Interviewer: The target is the anti-sigma factor antagonist from Mycobacterium sp.: MPPLTVSEDQVQDAVVVRVAGDLDAASADALRTGLRGALPGAAQQPSRLLVVDLTEVSYFGSAGLNAMLDCRDEAAAQHVTMTLVAKHPVVTRPIEVTGLGDVLPVHPTVAAALEGTGPPG

The starting design is a 78-residue minibinder: NILENILKNIKKNVEEVKKELDDKQRAKLDKILEIYYKKYDEAKKKDDKSVKETLIAMAIFVAAFLGSPEDALTLSRP

Structure prediction before any mutation:
């Protein structure tokens, strides 16, 4: 039973990383590896957009949020915009409490993330 | 600074949470927060990674508290 799955997809001209399961201390390294691996592809797209889809995340601990912030810093260094997709308070509430929505924008769906941060035509 | 902004927002949310607590719950919250603030002060002497880790852990605790204060006070171990 894998505790976390991380898969990469391309939707339009954005790289989408889909995450499912528990984001905790045991799985944070797998998440970091998946996100870091997606950055070169995102940097090569016109949108320079990395969407991290957390819709299927069931637990979002401090290790997960730390991993997101680390990846956001790495993405910014490569001029890649990192955005999140989440609806469940298990993910959205920690981001609200930290005030990180300005640097880690959260959208309710992948479609919304692509529309809100998509490339100029 | 992103770390300073995180702390500022955590403190704002703590104040909102405290408005809804009775004196006993507030005392328990303050005890746990004191532990986190001590860890924050220690982390500042080490490096930014330690500060970030401490602040994020504090934020997760506060976020859980907003959902269910009783559960957060019972389950939290700073």
């Amino acid at each position: 039973m894998p505790p976390l799955t991380v898969s990469e997809d391309q939707v339009q001209d954005a790289v989408v990383v889909r995450v499912a399961g528990d984001l905790d201390a045991a799985s944070a390294d797998a998440l970091r590896t998946g996100l870091r691996g997606a950055l070169p592809g995102a940097a090569q797209q016109p949108s320079r957009l990395l969407v991290v889809d957390l819709t299927e995340v069931s637990y979002f601990g401090s290790a997960g949020l730390n991993a997101m912030l680390d990846c956001r810093d790495e993405a910014a260094a490569q001029h890649v915009t990192m955005t999140l997709v989440a609806k469940h308070p298990v993910v959205t509430r920690p981001i609200e409490v930290t005030g990180l929505g300005d640097v880690l924008p959260v959208h309710p769906t992948v479609a919304a993330a692509l529309e809100g941060t998509g490339p100029p035509g | 600074n992103i770390l300073e902004n995180i702390l500022k927002n955590i403190k704002k949310n703590v104040e909102e949470v405290k408005k809804e607590l009775d004196d006993k719950q507030r005392a328990k919250l303050d005890k746990i927060l004191e532990i986190y603030y001590k860890k924050y002060d220690e982390a500042k002497k080490k490096d930014d990674k330690s500060v970030k880790e401490t602040l994020i852990a504090m934020a997760i605790f506060v976020a859980a508290f907003l959902g269910s204060p009783e559960d957060a006070l019972t389950l939290s171990r700073p």

Designer: Every structure and binding outcome here comes from prediction, not measurement.

Interviewer: Quick sanity check on the binder replacements Asn9Gln/Ala57Gly: gain, loss, or wash?

Designer: A large predicted loss, so the start remains the running best. Asn9, in helix 1, rests against target Thr98 and Gly99, while Ala57, in helix 3, grazes target Ser62. The variant has no reliable placement. Glycine may loosen the helix, but either replacement could be responsible.

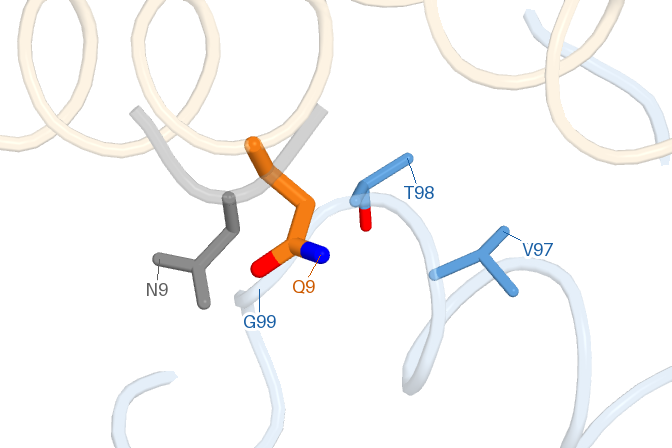
Asn9Gln, with the old side chain gray, the new one orange, and target Val97, Thr98 and Gly99 blue. The close-ups each come from a single predicted structure, whose polar contacts are dashed; the description keeps to bonds found in a majority of the models.

Interviewer: Does Ile56His/Leu66Glu strengthen or weaken the complex?

Designer: It greatly weakens the modelled complex, leaving its arrangement uncertain. Binder Ile56 nestles among target Ser62, Leu65, Asn66 and Leu69, and binder Leu66 lies against target Arg93. Polar histidine plausibly suits the target's two leucines poorly.

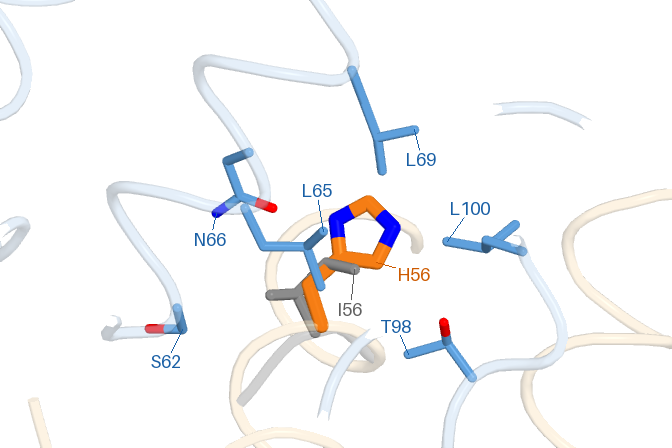
Ile56His with target Ser62, Leu65, Asn66 and Leu69.

Interviewer: Does Asn13Ala/Lys52Val/Gly67Tyr tend to improve or spoil binding?

Designer: It spoils predicted binding badly, and no convincing fit emerges. Asn13 touches target Val97, Lys52 forms a salt bridge with target Asp70, and Gly67 skims target Arg93. Valine cannot keep that bridge, and tyrosine may crowd its surroundings.

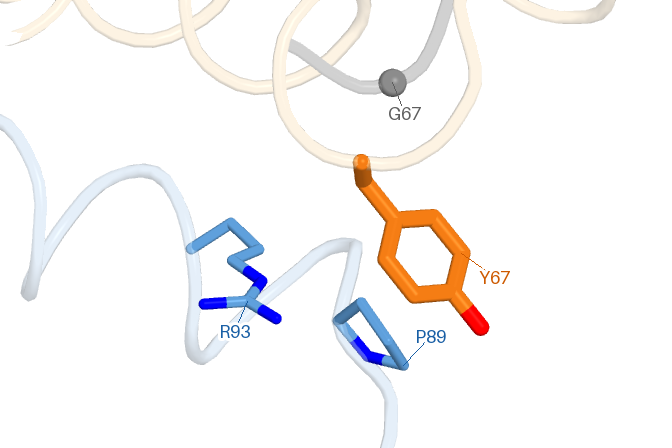
Gly67Tyr with target Pro89 and Arg93.

Interviewer: Ile10Val/Glu53Lys/Ala59Val: gain, loss, or wash?

Designer: A large computed loss. The original residues only brush the target: Ile10 at Val97, Glu53 at Asn66, and Ala59 at Val97 and Thr98. With the variant's position uncertain, these light contacts don't explain the drop.

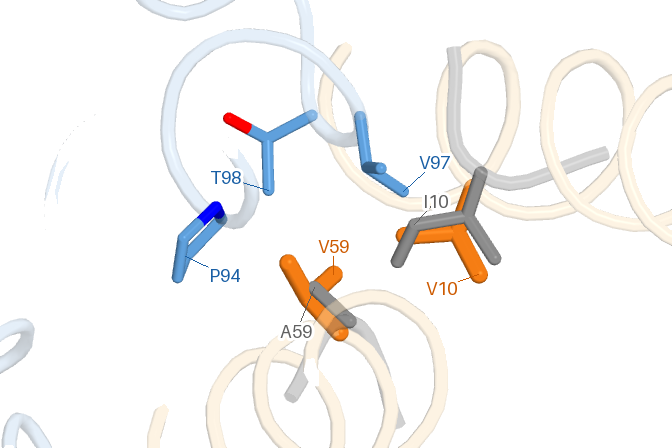
Ala59Val/Ile10Val with target Pro94, Val97 and Thr98.

Interviewer: Does Asn9Tyr/Ile10Ala/Asn13Asp strengthen or weaken the complex?

Designer: It is predicted to weaken it sharply, with no dependable placement. All three face the target's Val97 to Gly99 stretch, which may not accommodate the altered shapes or a negative charge beside nonpolar Val97.

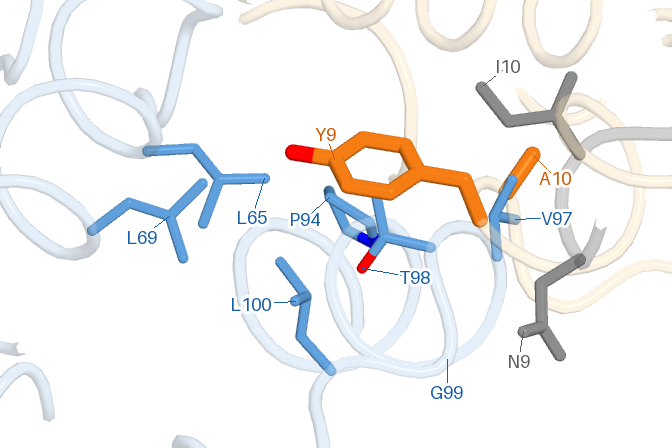
Asn9Tyr/Ile10Ala, laid onto the earlier design's pose, with target Val97, Thr98 and Gly99.

Interviewer: Would Lys49Arg/Lys52Arg/Ile60Val improve or spoil binding?

Designer: It greatly improves predicted binding and becomes the running best. Arg52 keeps the bridge to target Asp70 and adds packing against target Leu69 and hydrogen bonds to target Asn66, including its backbone. Arginine's broad tip offers several donors, which probably helps. Position 49, previously without a steady partner, also bridges to Asp70, though near the target's positive Arg32. Val60 retains target Gly61 and Ser62 but loses Pro94.

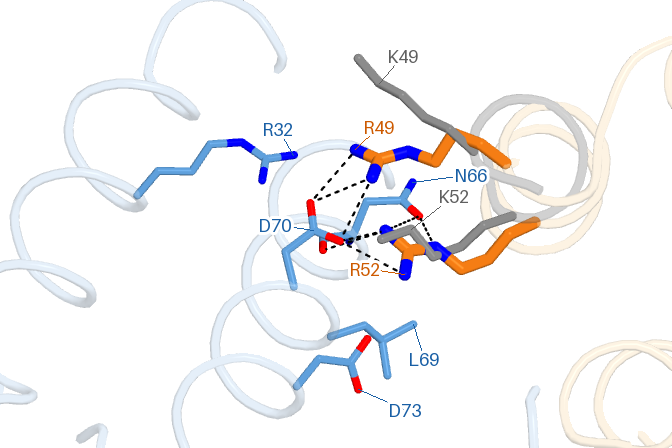
Lys52Arg/Lys49Arg with target Arg32, Asn66, Leu69 and Asp70.

Interviewer: Quick check on Ile10Phe/Arg49Tyr/Val62Trp: gain, loss, or wash?

Designer: A large predicted loss, with no trustworthy arrangement. In the running best, target Val97 shares a backbone hydrogen bond with binder Ile10 and touches binder Val62. Bulky rings may disrupt that fit, and tyrosine forfeits Arg49's salt bridge.

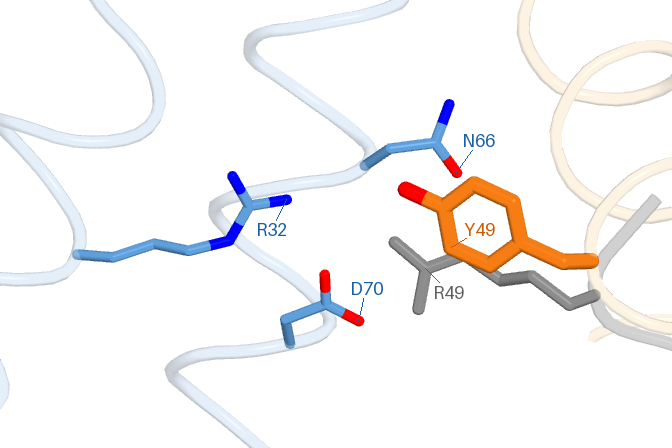
Arg49Tyr with target Arg32, Asn66 and Asp70.

Interviewer: Does Arg52Lys/Ala57Met/Val60Ile strengthen or weaken the complex?

Designer: It greatly weakens the modelled complex. Lys52 keeps target Leu69 and Asp70 but loses the Asn66 hydrogen bonds, suggesting charge alone is insufficient. Met57 still only grazes target Ser62, Ile60 regains target Pro94, and binder Ala59 loses its packing against target Val97.

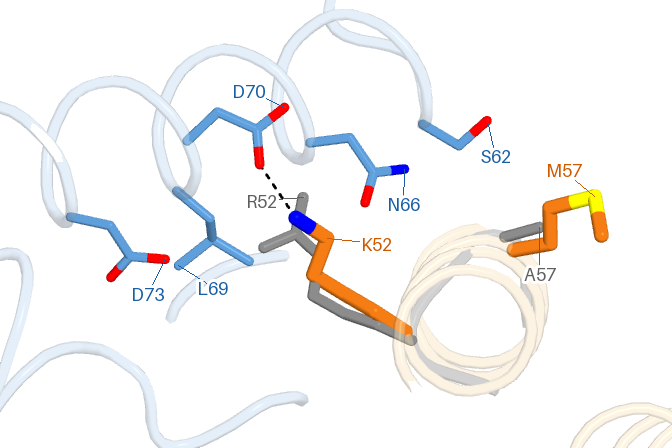
Arg52Lys/Ala57Met with target Ser62, Asn66, Leu69 and Asp70.

Interviewer: Does Arg52Gln/Ala57Val tend to improve or spoil binding?

Designer: It spoils predicted binding badly. Gln52 hydrogen-bonds to target Asn66 and touches target Leu69, but this shorter, neutral residue loses the backbone bond and salt bridge. That seems the likelier cause, since Val57, like alanine, hardly meets target Ser62.

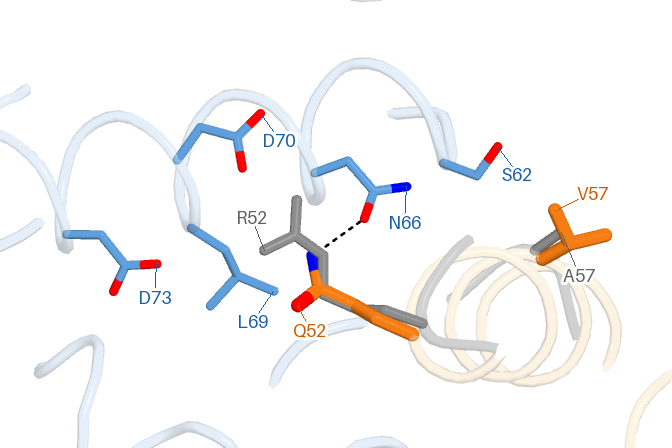
Arg52Gln/Ala57Val with target Ser62, Asn66, Leu69 and Asp70.

Interviewer: Arg49Met/Arg52Met/Glu53Asp: gain, loss, or wash?

Designer: A large computed loss, with no reliable placement. Methionine cannot reproduce either arginine's bridge to target Asp70, which probably matters more than shortening Glu53 at its faint contact with target Asn66.

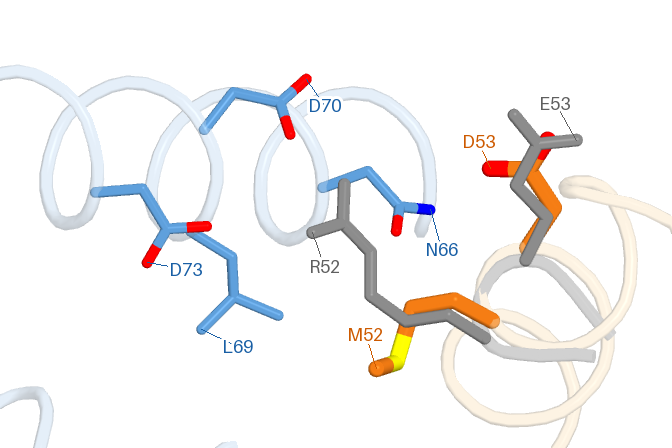
Arg52Met/Glu53Asp, laid onto the earlier design's pose, with target Asn66, Leu69 and Asp70.

Interviewer: Does Ile56Leu/Ala59Asn/Val60Leu strengthen or weaken the complex?

Designer: It is predicted to weaken it greatly. All three new residues reach target Thr98, Asn59 leaves target Val97, and Leu60 adds target Leu65 and Pro94. Other gains include a bridge from binder Arg52 to target Asp73. However, binder Ile6 loses target Thr98 and Leu100, and binder Asn9 loses target Gly99. The reshaped helix 3 may displace helix 1.

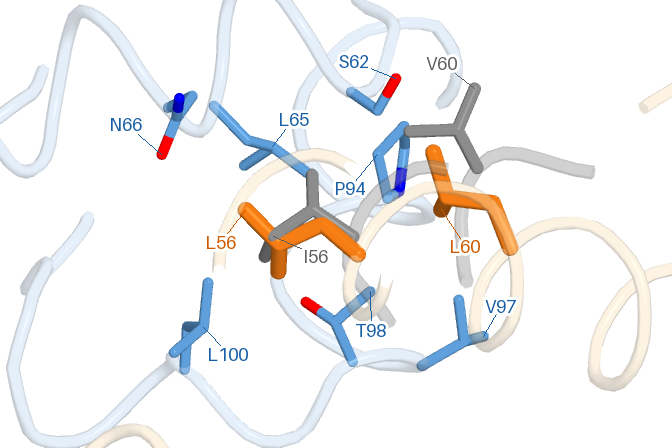
Ile56Leu/Val60Leu with target Ser62, Leu65, Pro94 and Thr98.

Interviewer: Would Asn13His/Leu66Lys improve or spoil binding?

Designer: It improves predicted binding, and both replacements join the running best. His13 keeps target Val97 and now also rests against target Glu96, hydrogen-bonding to its backbone. Lys66 lies against target Arg93 as leucine did. The new contacts suggest histidine's ring reaches this spot better, but the round doesn't isolate it.

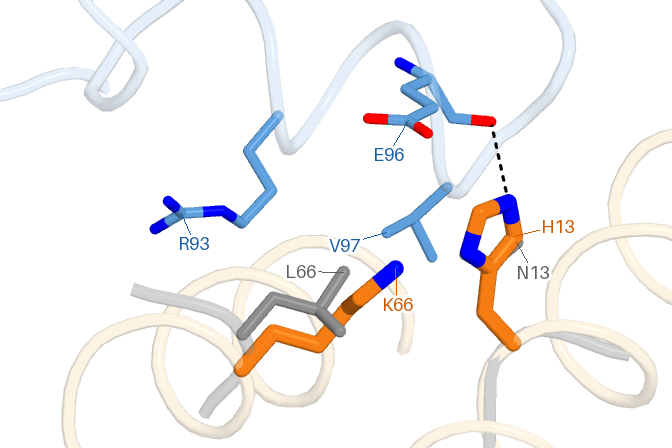
Asn13His/Leu66Lys with target Arg93, Glu96 and Val97.

Interviewer: Quick check on Asp22Thr/Asp47Asn: gain, loss, or wash?

Designer: A predicted wash, so neither is kept. Both sit in binder loops with no lasting target contact before or after, which may be why removing their charges matters little.

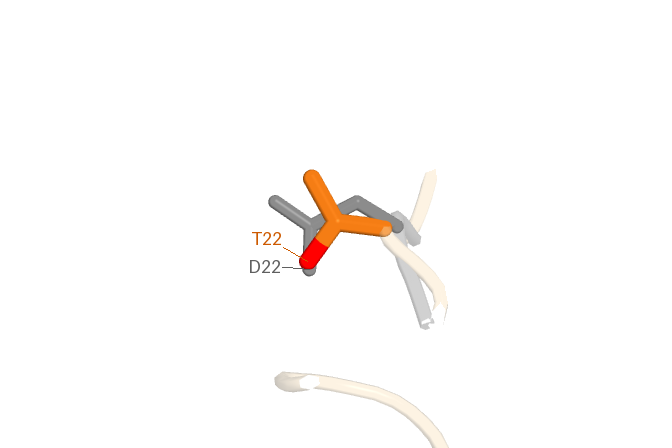
Asp22Thr, with no target residue close enough to draw.

Interviewer: Does Arg52Gln/Val62Ala/Arg77Gln strengthen or weaken the complex?

Designer: It greatly weakens the modelled complex. Gln52 again loses target Asp70 and the Asn66 backbone. Ala62 scarcely reaches target Val97, binder Ile10 loses its backbone bond there, and binder His13 leaves target Glu96, so Val62 may help seat helix 1. Loop position 77 has no steady partner either way.

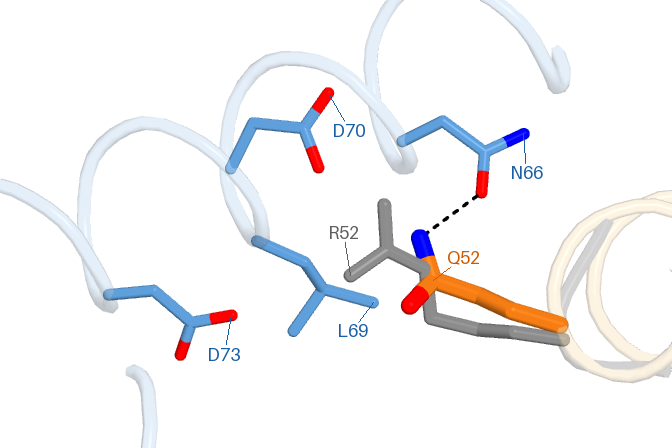
Arg52Gln with target Asn66, Leu69 and Asp70.

Interviewer: Does Ser50Ala/Glu53Lys tend to improve or spoil binding?

Designer: Seemingly neither, in the prediction, so the running best stands. Position 50 stays unengaged and 53 still just brushes target Asn66, apparently too lightly for charge reversal to matter.

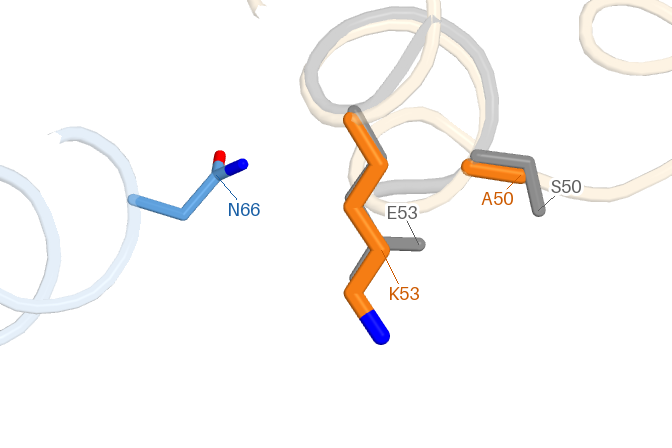
Glu53Lys/Ser50Ala with target Asn66.

Interviewer: Lys8Asn/Pro78Tyr: gain, loss, or wash?

Designer: A predicted loss. Neither position, in helix 1 or at the binder's tail, consistently touches the target before or after, so the contacts offer no explanation.

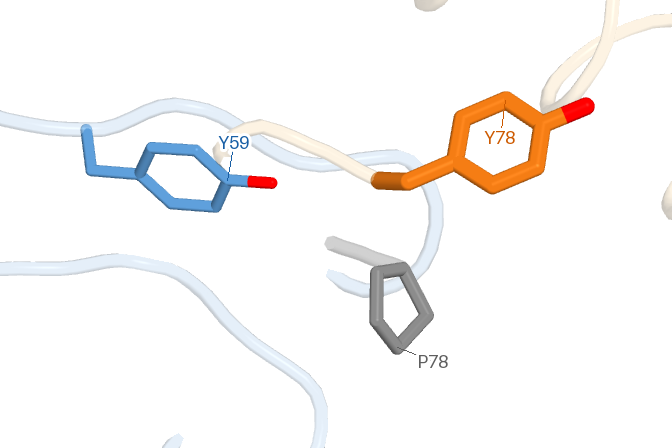
Pro78Tyr with target Tyr59, the old binder laid onto the new pose.

Interviewer: Does Arg49Lys/Ala59Gly strengthen or weaken the complex?

Designer: It is predicted to do neither and isn't kept. Lys49 gives up the bridge to target Asp70 but also escapes target Arg32, perhaps an even trade. Gly59 only skims target Val97 and Thr98, while binder Ala63 settles against Val97, possibly compensating.

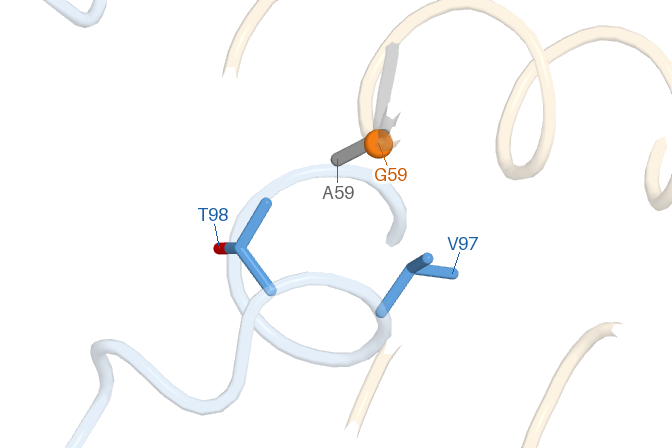
Ala59Gly with target Val97 and Thr98.

Interviewer: Which design is best overall?

Designer: The one carrying Asn13His/Lys49Arg/Lys52Arg/Ile60Val/Leu66Lys, predicted to bind far better than the start: NILENILKNIKKHVEEVKKELDDKQRAKLDKILEIYYKKYDEAKKKDDRSVRETLIAMAVFVAAFKGSPEDALTLSRP

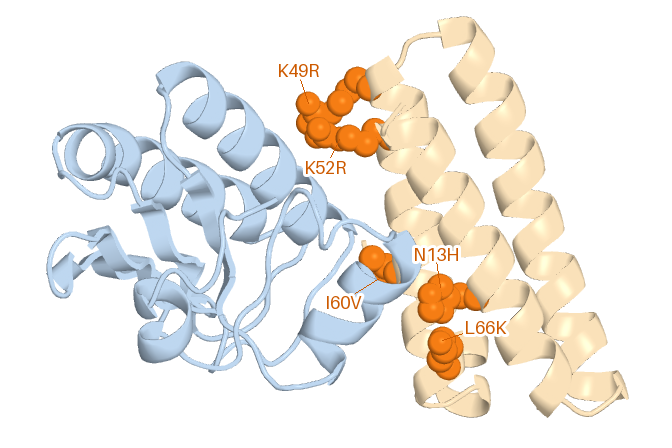
The final complex, with the target pale blue, the binder pale orange and side chains that differ from the start as orange spheres.

Interviewer: What does this target want from a binder?

Designer: The predictions favor arginine at binder position 52, combining a salt bridge to target Asp70 with hydrogen bonds to target Asn66. Every round removing it fares far worse, though none changes it alone. Arg49 looks more negotiable.

Along helix 3, they favor modest nonpolar side chains: Ile56 against target Leu65 and Leu69, Val60 against target Gly61 and Ser62, Val62 and a small residue at 59 beside target Val97, and Ala63 against target Arg93 and Pro94. Binder Lys66 also fits beside Arg93.

On helix 1, the favored design covers target Leu100 with nonpolar Ile2 and Ile6, sets Asn9 against target Thr98 and Gly99, and uses His13 and the Ile10 backbone to hydrogen-bond to the target's backbone at Glu96 and Val97.

With the caution that replacements come in groups, the predictions argue against a neutral residue at binder position 52, a polar one at 56, and extra bulk facing target Val97 and Thr98, where new contacts for one helix can cost the other its own.